The target was a type II toxin-antitoxin system RelE/ParE family toxin from Cytophagales.

Target sequence: MERKVVWNKRPSSSLNKALKRISEDSYLQAERVEEAILATLELARQNPERYPPDKFKKENQGSYRVFETHSYRIAYRFTDTQVRVLRIRHVRQEPKPY

Starting nanobody (VHH), numbered sequentially rather than by an antibody scheme: QVQLQESGGGLVQPGGSLRLSCAASGFTDTNAPMSWVRQAPGEGREWVSDIRPVLDLQFYADSVKGRFTIARDNVKNTLYLLMDSLKSDDTAVYYCARKKRHGRSRLEGIDHWGQGTQVTVSS

Structure prediction before any mutation:
Amino acid sequence: MERKVVWNKRPSSSLNKALKRISEDSYLQAERVEEAILATLELARQNPERYPPDKFKKENQGSYRVFETHSYRIAYRFTDTQVRVLRIRHVRQEPKPY
Amino acid sequence: QVQLQESGGGLVQPGGSLRLSCAASGFTDTNAPMSWVRQAPGEGREWVSDIRPVLDLQFYADSVKGRFTIARDNVKNTLYLLMDSLKSDDTAVYYCARKKRHGRSRLEGIDHWGQGTQVTVSS
Repeated sequence: MERKVVWNKRPSSSLNKALKRISEDSYLQAERVEEAILATLELARQNPERYPPDKFKKENQGSYRVFETHSYRIAYRFTDTQVRVLRIRHVRQEPKPY
Repeated sequence: QVQLQESGGGLVQPGGSLRLSCAASGFTDTNAPMSWVRQAPGEGREWVSDIRPVLDLQFYADSVKGRFTIARDNVKNTLYLLMDSLKSDDTAVYYCARKKRHGRSRLEGIDHWGQGTQVTVSS
């Protein structure tokens, strides 16, 4: 069964703000960052266990996963039907359990 | 089969407003990047605004920032450009465009163009 990618509002808003800030310096770089994140999410949609469990998720039974690209850390949770984007943070931000 | 059709252009006084529409048909991917591009008489094409897929991130040329708003209705498959505080320098043919690939410039990677709609700002 094919999973769908679903975005929570908070990570959507965070990514939009980050991409707008990047685009003030380089429209091309903002495009590259956006494409990289979306392409990596597509790989996670196809195989959610491709990326490691998120060590900052309390009581993680293995469905909370994380990847990093272009200095952003993206956390998602997968089920049989969805890959849900939960959090996007710049790698320079100190990680916090959730 | 793939078509972009603009409408909503016209003659308006300085300081006026217009809303441009672009109806898209024949596309199977409703999340492609879409752009507004304009061409003034005797000049090259100038990028105006983009709306990006998935997150609806909006980009604007400095010349229109704060005055123009790009919007997309994915149900109707329609792109909009809301133009406020129009100036004579905004006089141009406005084209709706769809981008299929990443490009080096804001005009590269466009694979479909509309026919254009004329906007004239004149006292």

All structures and binding outcomes described here were predicted by computation, and none was measured.

## Candidate 1: R52S + L55F

Two replacements in the binder's CDR2 removed a positive charge and enlarged a hydrophobic side chain. The starting design had no reliable pose on the target, so the contacts of R52 and L55 were unknown. The candidate ranked lower. Its pose was also uncertain, and the starting sequence remained the working design.

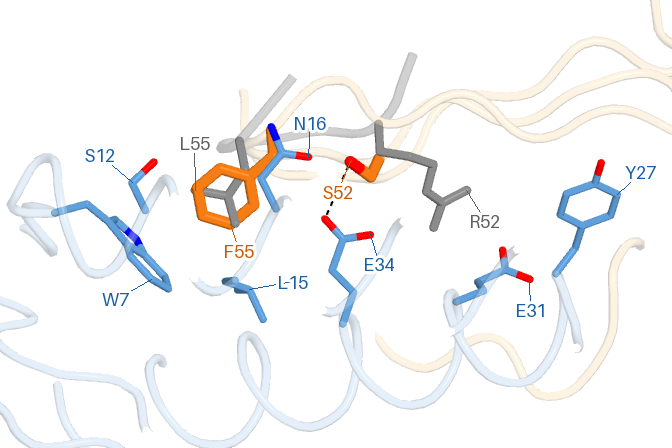
R52S + L55F near target W7, L15, Y27, E31 and E34, with old side chains gray, new ones orange and target residues blue. Only one of the repeated predictions is pictured each time, with dashes for its possible hydrogen bonds; only those that persist from model to model count as bonds in the text.

## Candidate 2: D56G

Glycine replaced an acidic CDR2 residue with no assignable contacts. The ranking was essentially unchanged, and the replacement was not kept. The binder still lacked a dependable pose, so this said little about the aspartate's role.

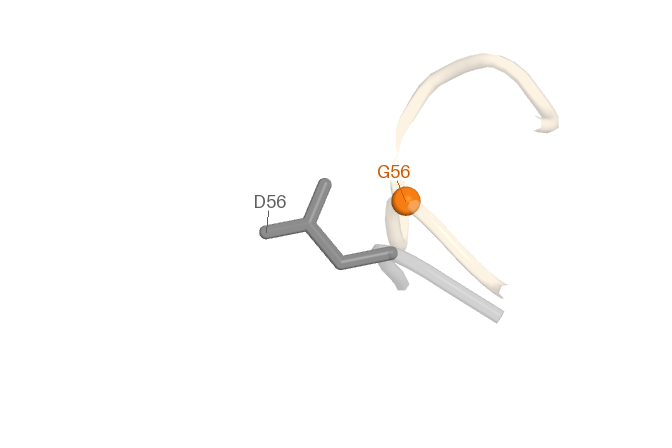
D56G, with no target residue close enough to be drawn.

## Candidate 3: F59D + R106H

An aromatic residue in CDR2 became acidic, and a CDR3 arginine became histidine; neither had known partners. This pair ranked below the working design. Without a trustworthy pose, contacts could not explain the drop.

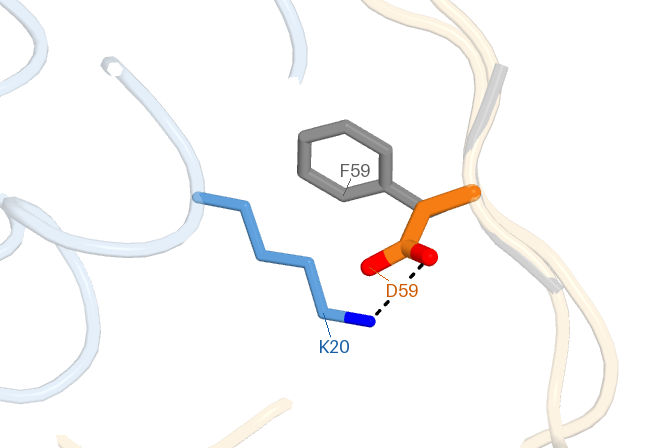
F59D near target K20, with the old binder laid onto the new pose.

## Candidate 4: F59V + H102F

Here F59 shrank to valine, while H102 in CDR3 became a nonpolar phenylalanine. Their original contacts were undetermined. The result ranked lower, again with no reliable pose, and either replacement could have been responsible.

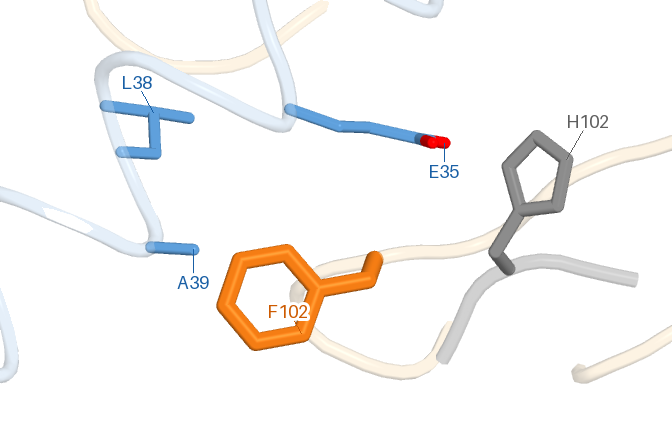
H102F near target E35, L38 and A39, with the old binder laid onto the new pose.

## Candidate 5: R52K + L55N

These CDR2 replacements kept the charge at position 52 and made position 55 polar, in a loop whose partners were still unknown. The candidate ranked lower. Its placement was too uncertain to suggest why.

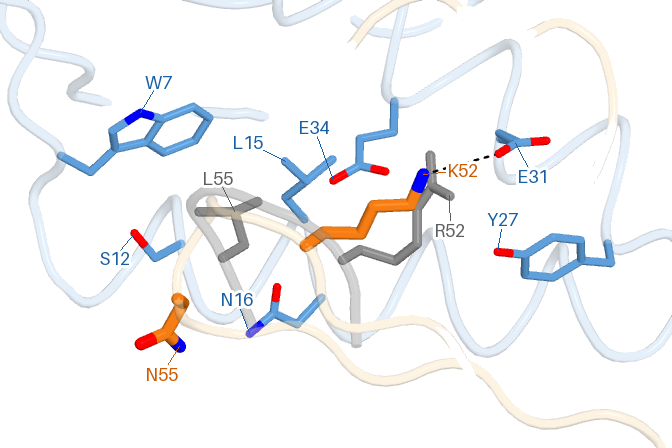
R52K + L55N near target W7, L15, Y27, E31 and E34.

## Candidate 6: L57Q

Polar glutamine replaced L57 in CDR2, whose contacts were unresolved. The ranking fell, leaving the starting sequence as the working design. A preference for a hydrophobic side chain here was plausible, though no dependable pose supported it.

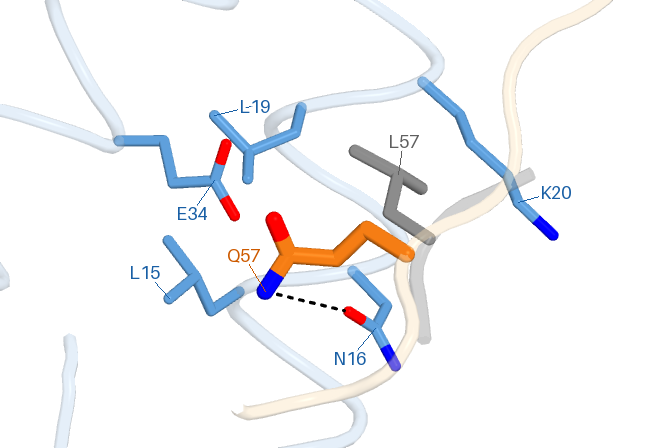
L57Q near target L15, N16, L19, K20 and E34.

## Candidate 7: L57F + H102R

L57 in CDR2 became aromatic, and H102 in CDR3 became a long, positively charged arginine. Neither had assignable contacts beforehand. This candidate ranked far higher and became the working design.

The binder now had a well-defined pose. F57 lay against S12, L15, N16 and L19 along a target helix, where a broad ring could plausibly cover the exposed leucines. R102 rested on target L28, E31, R32 and E35 and formed a salt bridge with E35, although it also approached the positive charge of R32. This comparison alone could not divide the credit.

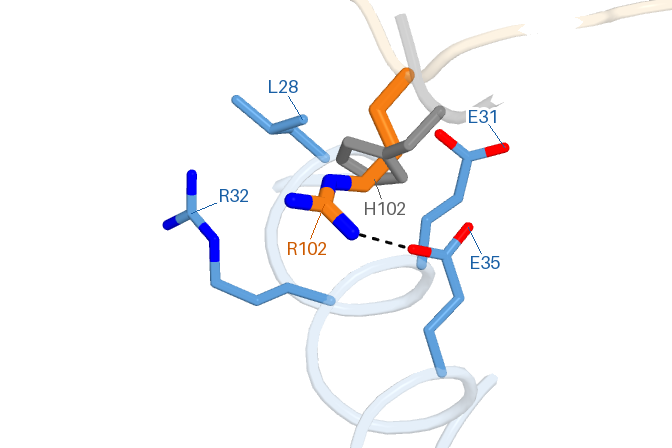
H102R near target L28, E31, R32 and E35.

## Candidate 8: L55G

Glycine removed the side chain of CDR2 residue L55, which had rested against W7 on a target strand. The candidate ranked far lower.

G55 only grazed target S12 and N16. Binder P53 gained contact with E34, and V54 traded target L38 for W7 and L15, while F57 lost L15 and L19. The leucine probably both covered the tryptophan and held the loop in a shape that seated F57.

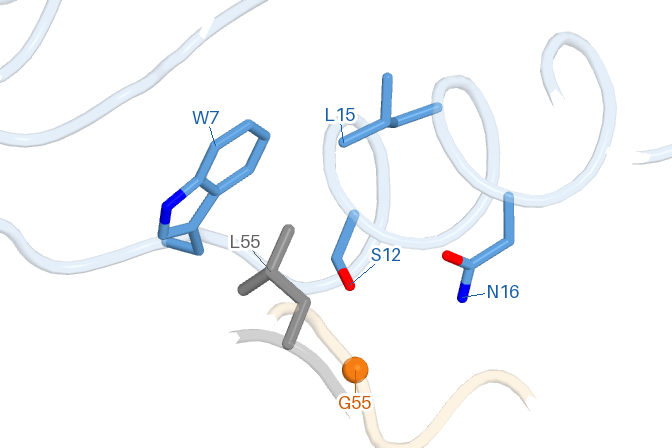
L55G near target W7, S12, L15 and N16.

## Candidate 9: L55G + D56G

Glycines replaced both L55, the partner of target W7, and D56, which had no consistent target contact. The pair ranked far below the working design.

The pose shifted, with G55 barely reaching the target and G56 still unengaged. Binder V54 picked up W7 and L15, F57 exchanged L15 for K20, and Q58 and F59 lost their contacts with that target lysine. Extra flexibility apparently could not make up for the missing leucine.

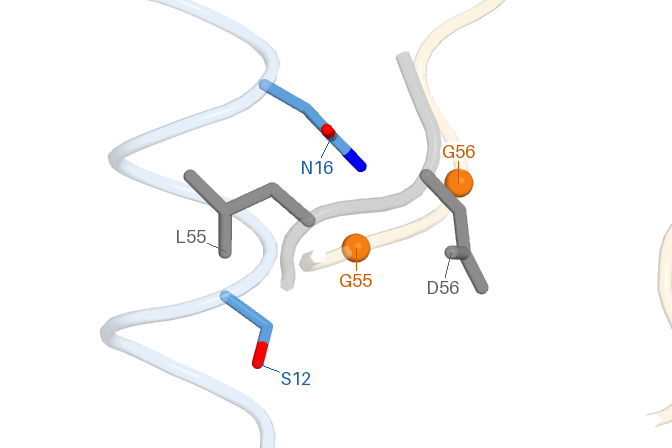
L55G + D56G near target S12 and N16, with the old binder laid onto the new pose.

## Candidate 10: L55G + R102H

This candidate removed the leucine touching target W7 and restored histidine in place of the arginine paired with target E35. It ranked far lower and had no reliable pose. Because L55G alone had retained a pose, arginine at 102 probably helped position this version of the binder better than histidine did.

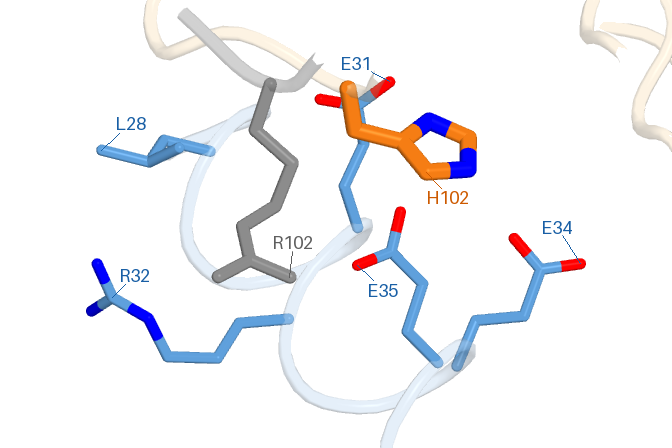
R102H near target L28, E31, R32, E34 and E35, with the variant laid onto the earlier design's pose.

## Candidate 11: F57L

F57, which lay across target S12, L15, N16 and L19, reverted to leucine while R102 stayed. A far lower ranking followed.

Leucine touched only N16, and the backbone hydrogen bond between binder Q58 and target K20 disappeared. This isolated a large contribution from F57, probably because its ring spanned a stretch of helix that leucine could not. The working design kept phenylalanine.

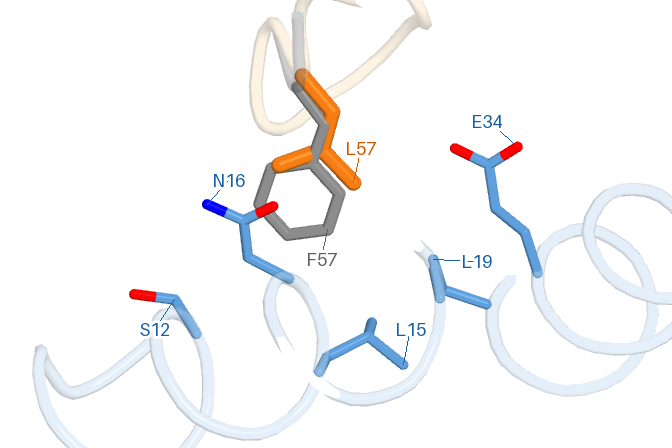
F57L near target S12, L15, N16, L19 and E34.

## Candidate 12: S105G

Glycine replaced S105 in CDR3, which had only brushed target Y27. The candidate ranked higher and became the working design, carrying L57F and H102R with it.

G105 made a backbone hydrogen bond to target E31. Binder F59 gained contact with S23, and D50 settled against Y27 while nearing the like-charged E31. Binder R102 withdrew from L28, E31 and the positive R32. Glycine's backbone freedom probably let the loop fit the helix more comfortably.

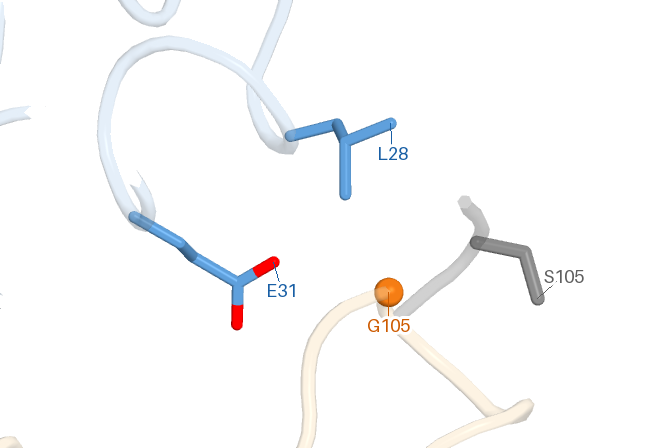
S105G near target L28 and E31, with the old binder laid onto the new pose.

## Candidate 13: P53G + K99R

Glycine replaced P53 in CDR2, which lightly touched target E34 and L38, and arginine replaced K99 in CDR3, which formed a salt bridge with E31. Together they ranked far lower, and the pose became uncertain. Lost loop rigidity or a bulkier charged group could have been the cause, but the effects were not separated.

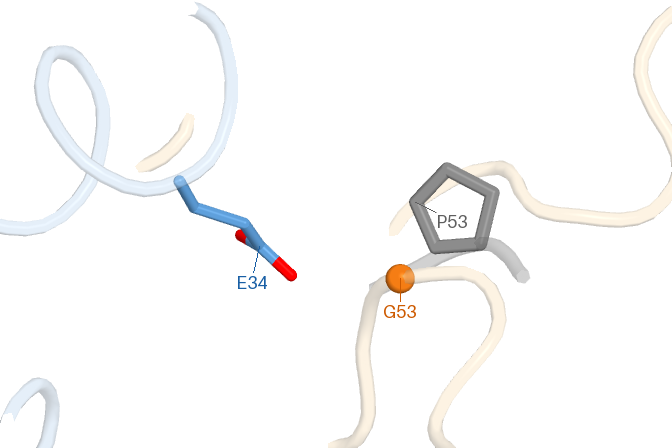
P53G near target E34.

## Candidate 14: R52K

Lysine replaced CDR2 residue R52, which lay against target E31 and E34 and formed salt bridges with E31, E34 and E35. The candidate ranked lower.

K52 touched and hydrogen-bonded to Y27 but kept a salt bridge only with E31. Binder V54 lost L38, and R104 lost its packing against L28 and E31, though it gained a backbone hydrogen bond to E31 and R102 settled against E35. Arginine's broad guanidinium group probably engaged the acidic cluster more fully than lysine's compact amine could.

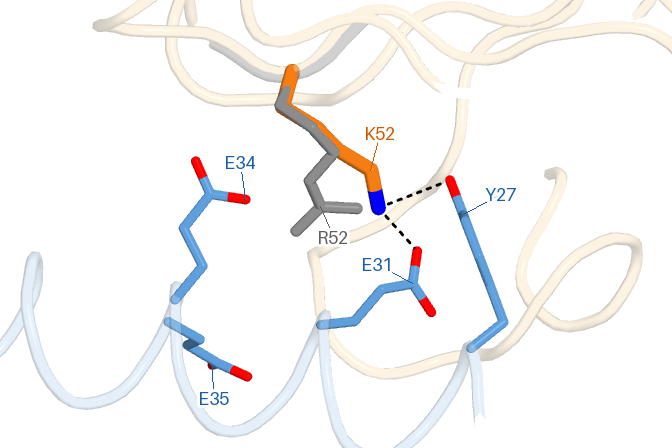
R52K near target Y27, E31, E34 and E35.

## Candidate 15: R102S

Serine replaced R102, which by now only skimmed target E35. The candidate ranked about level with the working design and was not adopted.

S102 made the same marginal contact. In the working design, binder R104 occupied the patch that R102 had covered before S105G, which may explain why arginine at 102 was dispensable here.

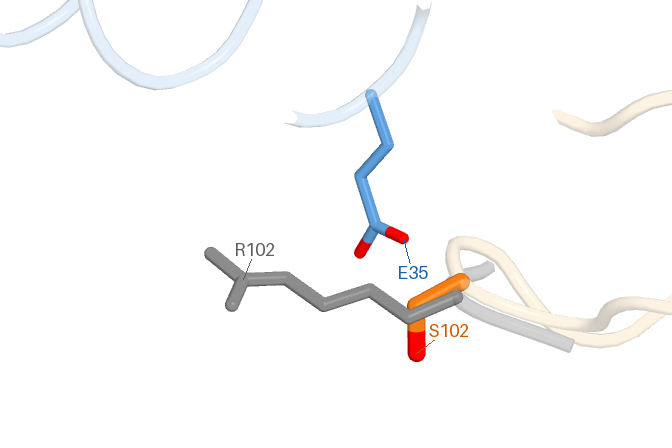
R102S near target E35.

## Candidate 16: R52Y

Tyrosine took the place of the arginine that bridged target E31, E34 and E35. The ranking dropped sharply, and no dependable pose remained. Alongside the milder loss with lysine, this suggested that position 52 needed positive charge as well as arginine's shape.

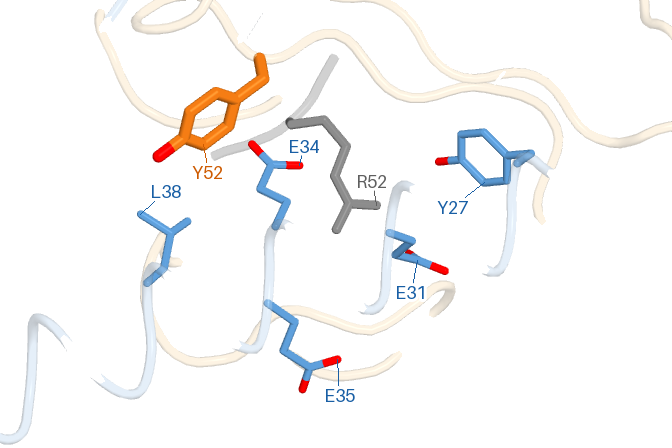
R52Y near target Y27, E31, E34, E35 and L38.

## Candidate 17: F59N + R102Y

Asparagine replaced F59, which nestled against target L19, K20, S23 and Y27, and tyrosine replaced R102 at the edge of E35. This candidate ranked far lower and could not be placed reliably. Losing the ring at 59 was a plausible cause, although tolerance of serine at 102 did not guarantee room for tyrosine.

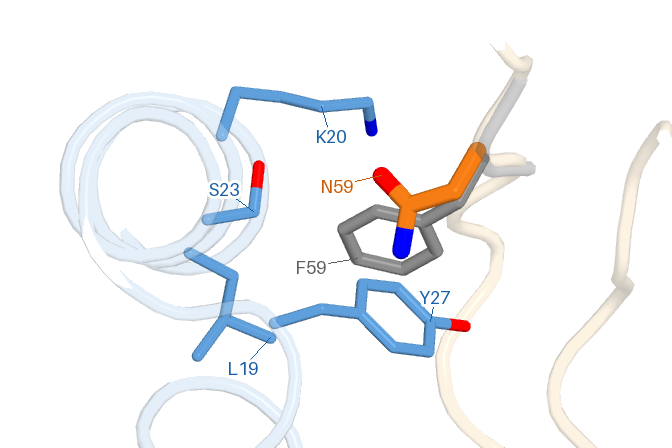
F59N near target L19, K20, S23 and Y27, with the variant laid onto the earlier design's pose.

## Candidate 18: L55G + R104K

Glycine replaced the leucine against target W7. Lysine replaced R104 in CDR3, which stretched along target L28, E31, R32 and E35 and formed a salt bridge with E35. The pair ranked far lower, with an uncertain pose. L55G had already been costly alone, so the lysine's own effect remained unknown.

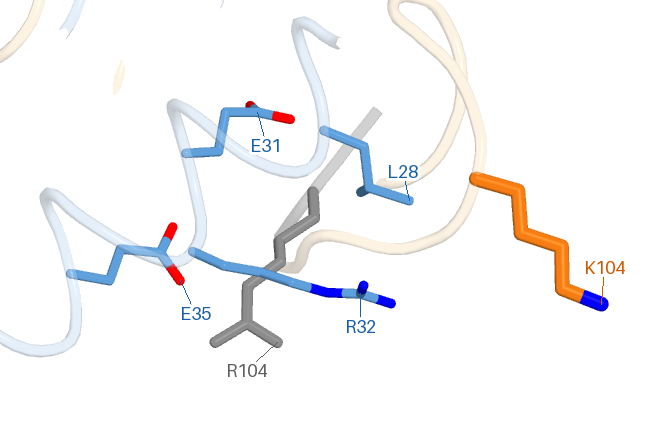
R104K near target L28, E31, R32 and E35, with the variant laid onto the earlier design's pose.

## What the predictions favored

The best design was candidate 12, carrying L57F + H102R + S105G. It ranked far higher than the start and had a confidently predicted interface.

Final sequence: QVQLQESGGGLVQPGGSLRLSCAASGFTDTNAPMSWVRQAPGEGREWVSDIRPVLDFQFYADSVKGRFTIARDNVKNTLYLLMDSLKSDDTAVYYCARKKRRGRGRLEGIDHWGQGTQVTVSS

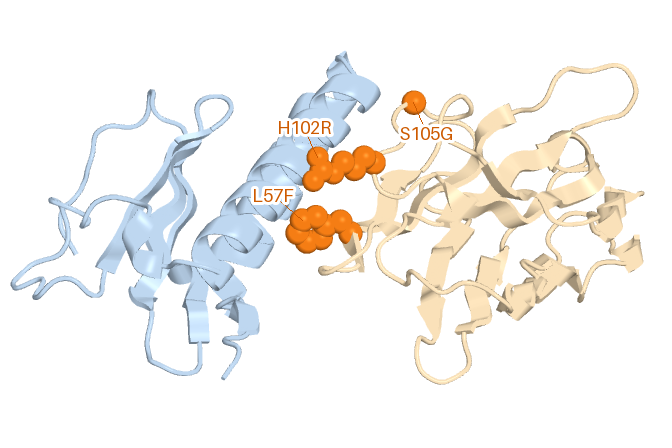
The final complex, with the target pale blue, the binder pale orange and side chains that differ from the start as orange spheres.

The predictions favored hydrophobic coverage from CDR2: L55 on target W7, V54 on L38, F57 across L15, N16 and L19, and F59 between L19 and Y27. Binder Q58 added a backbone hydrogen bond to K20, while D50 and R106 met Y27. Single replacements directly supported leucine at 55 and phenylalanine at 57.

Against the target's acidic E31, E34 and E35, the favored design presented R52, K99 and R104, with glycine at 105 bonding to E31 through the backbone. Positions 52 and 105 were tested alone, whereas the case for 99 and 104 rested mainly on modelled contacts. Position 102 tolerated serine once G105 was present.

For predicted binding, the changes to avoid were glycine at 55, a smaller or polar side chain at 57, lysine or especially tyrosine at 52 and, less certainly, loss of the aromatic ring at 59.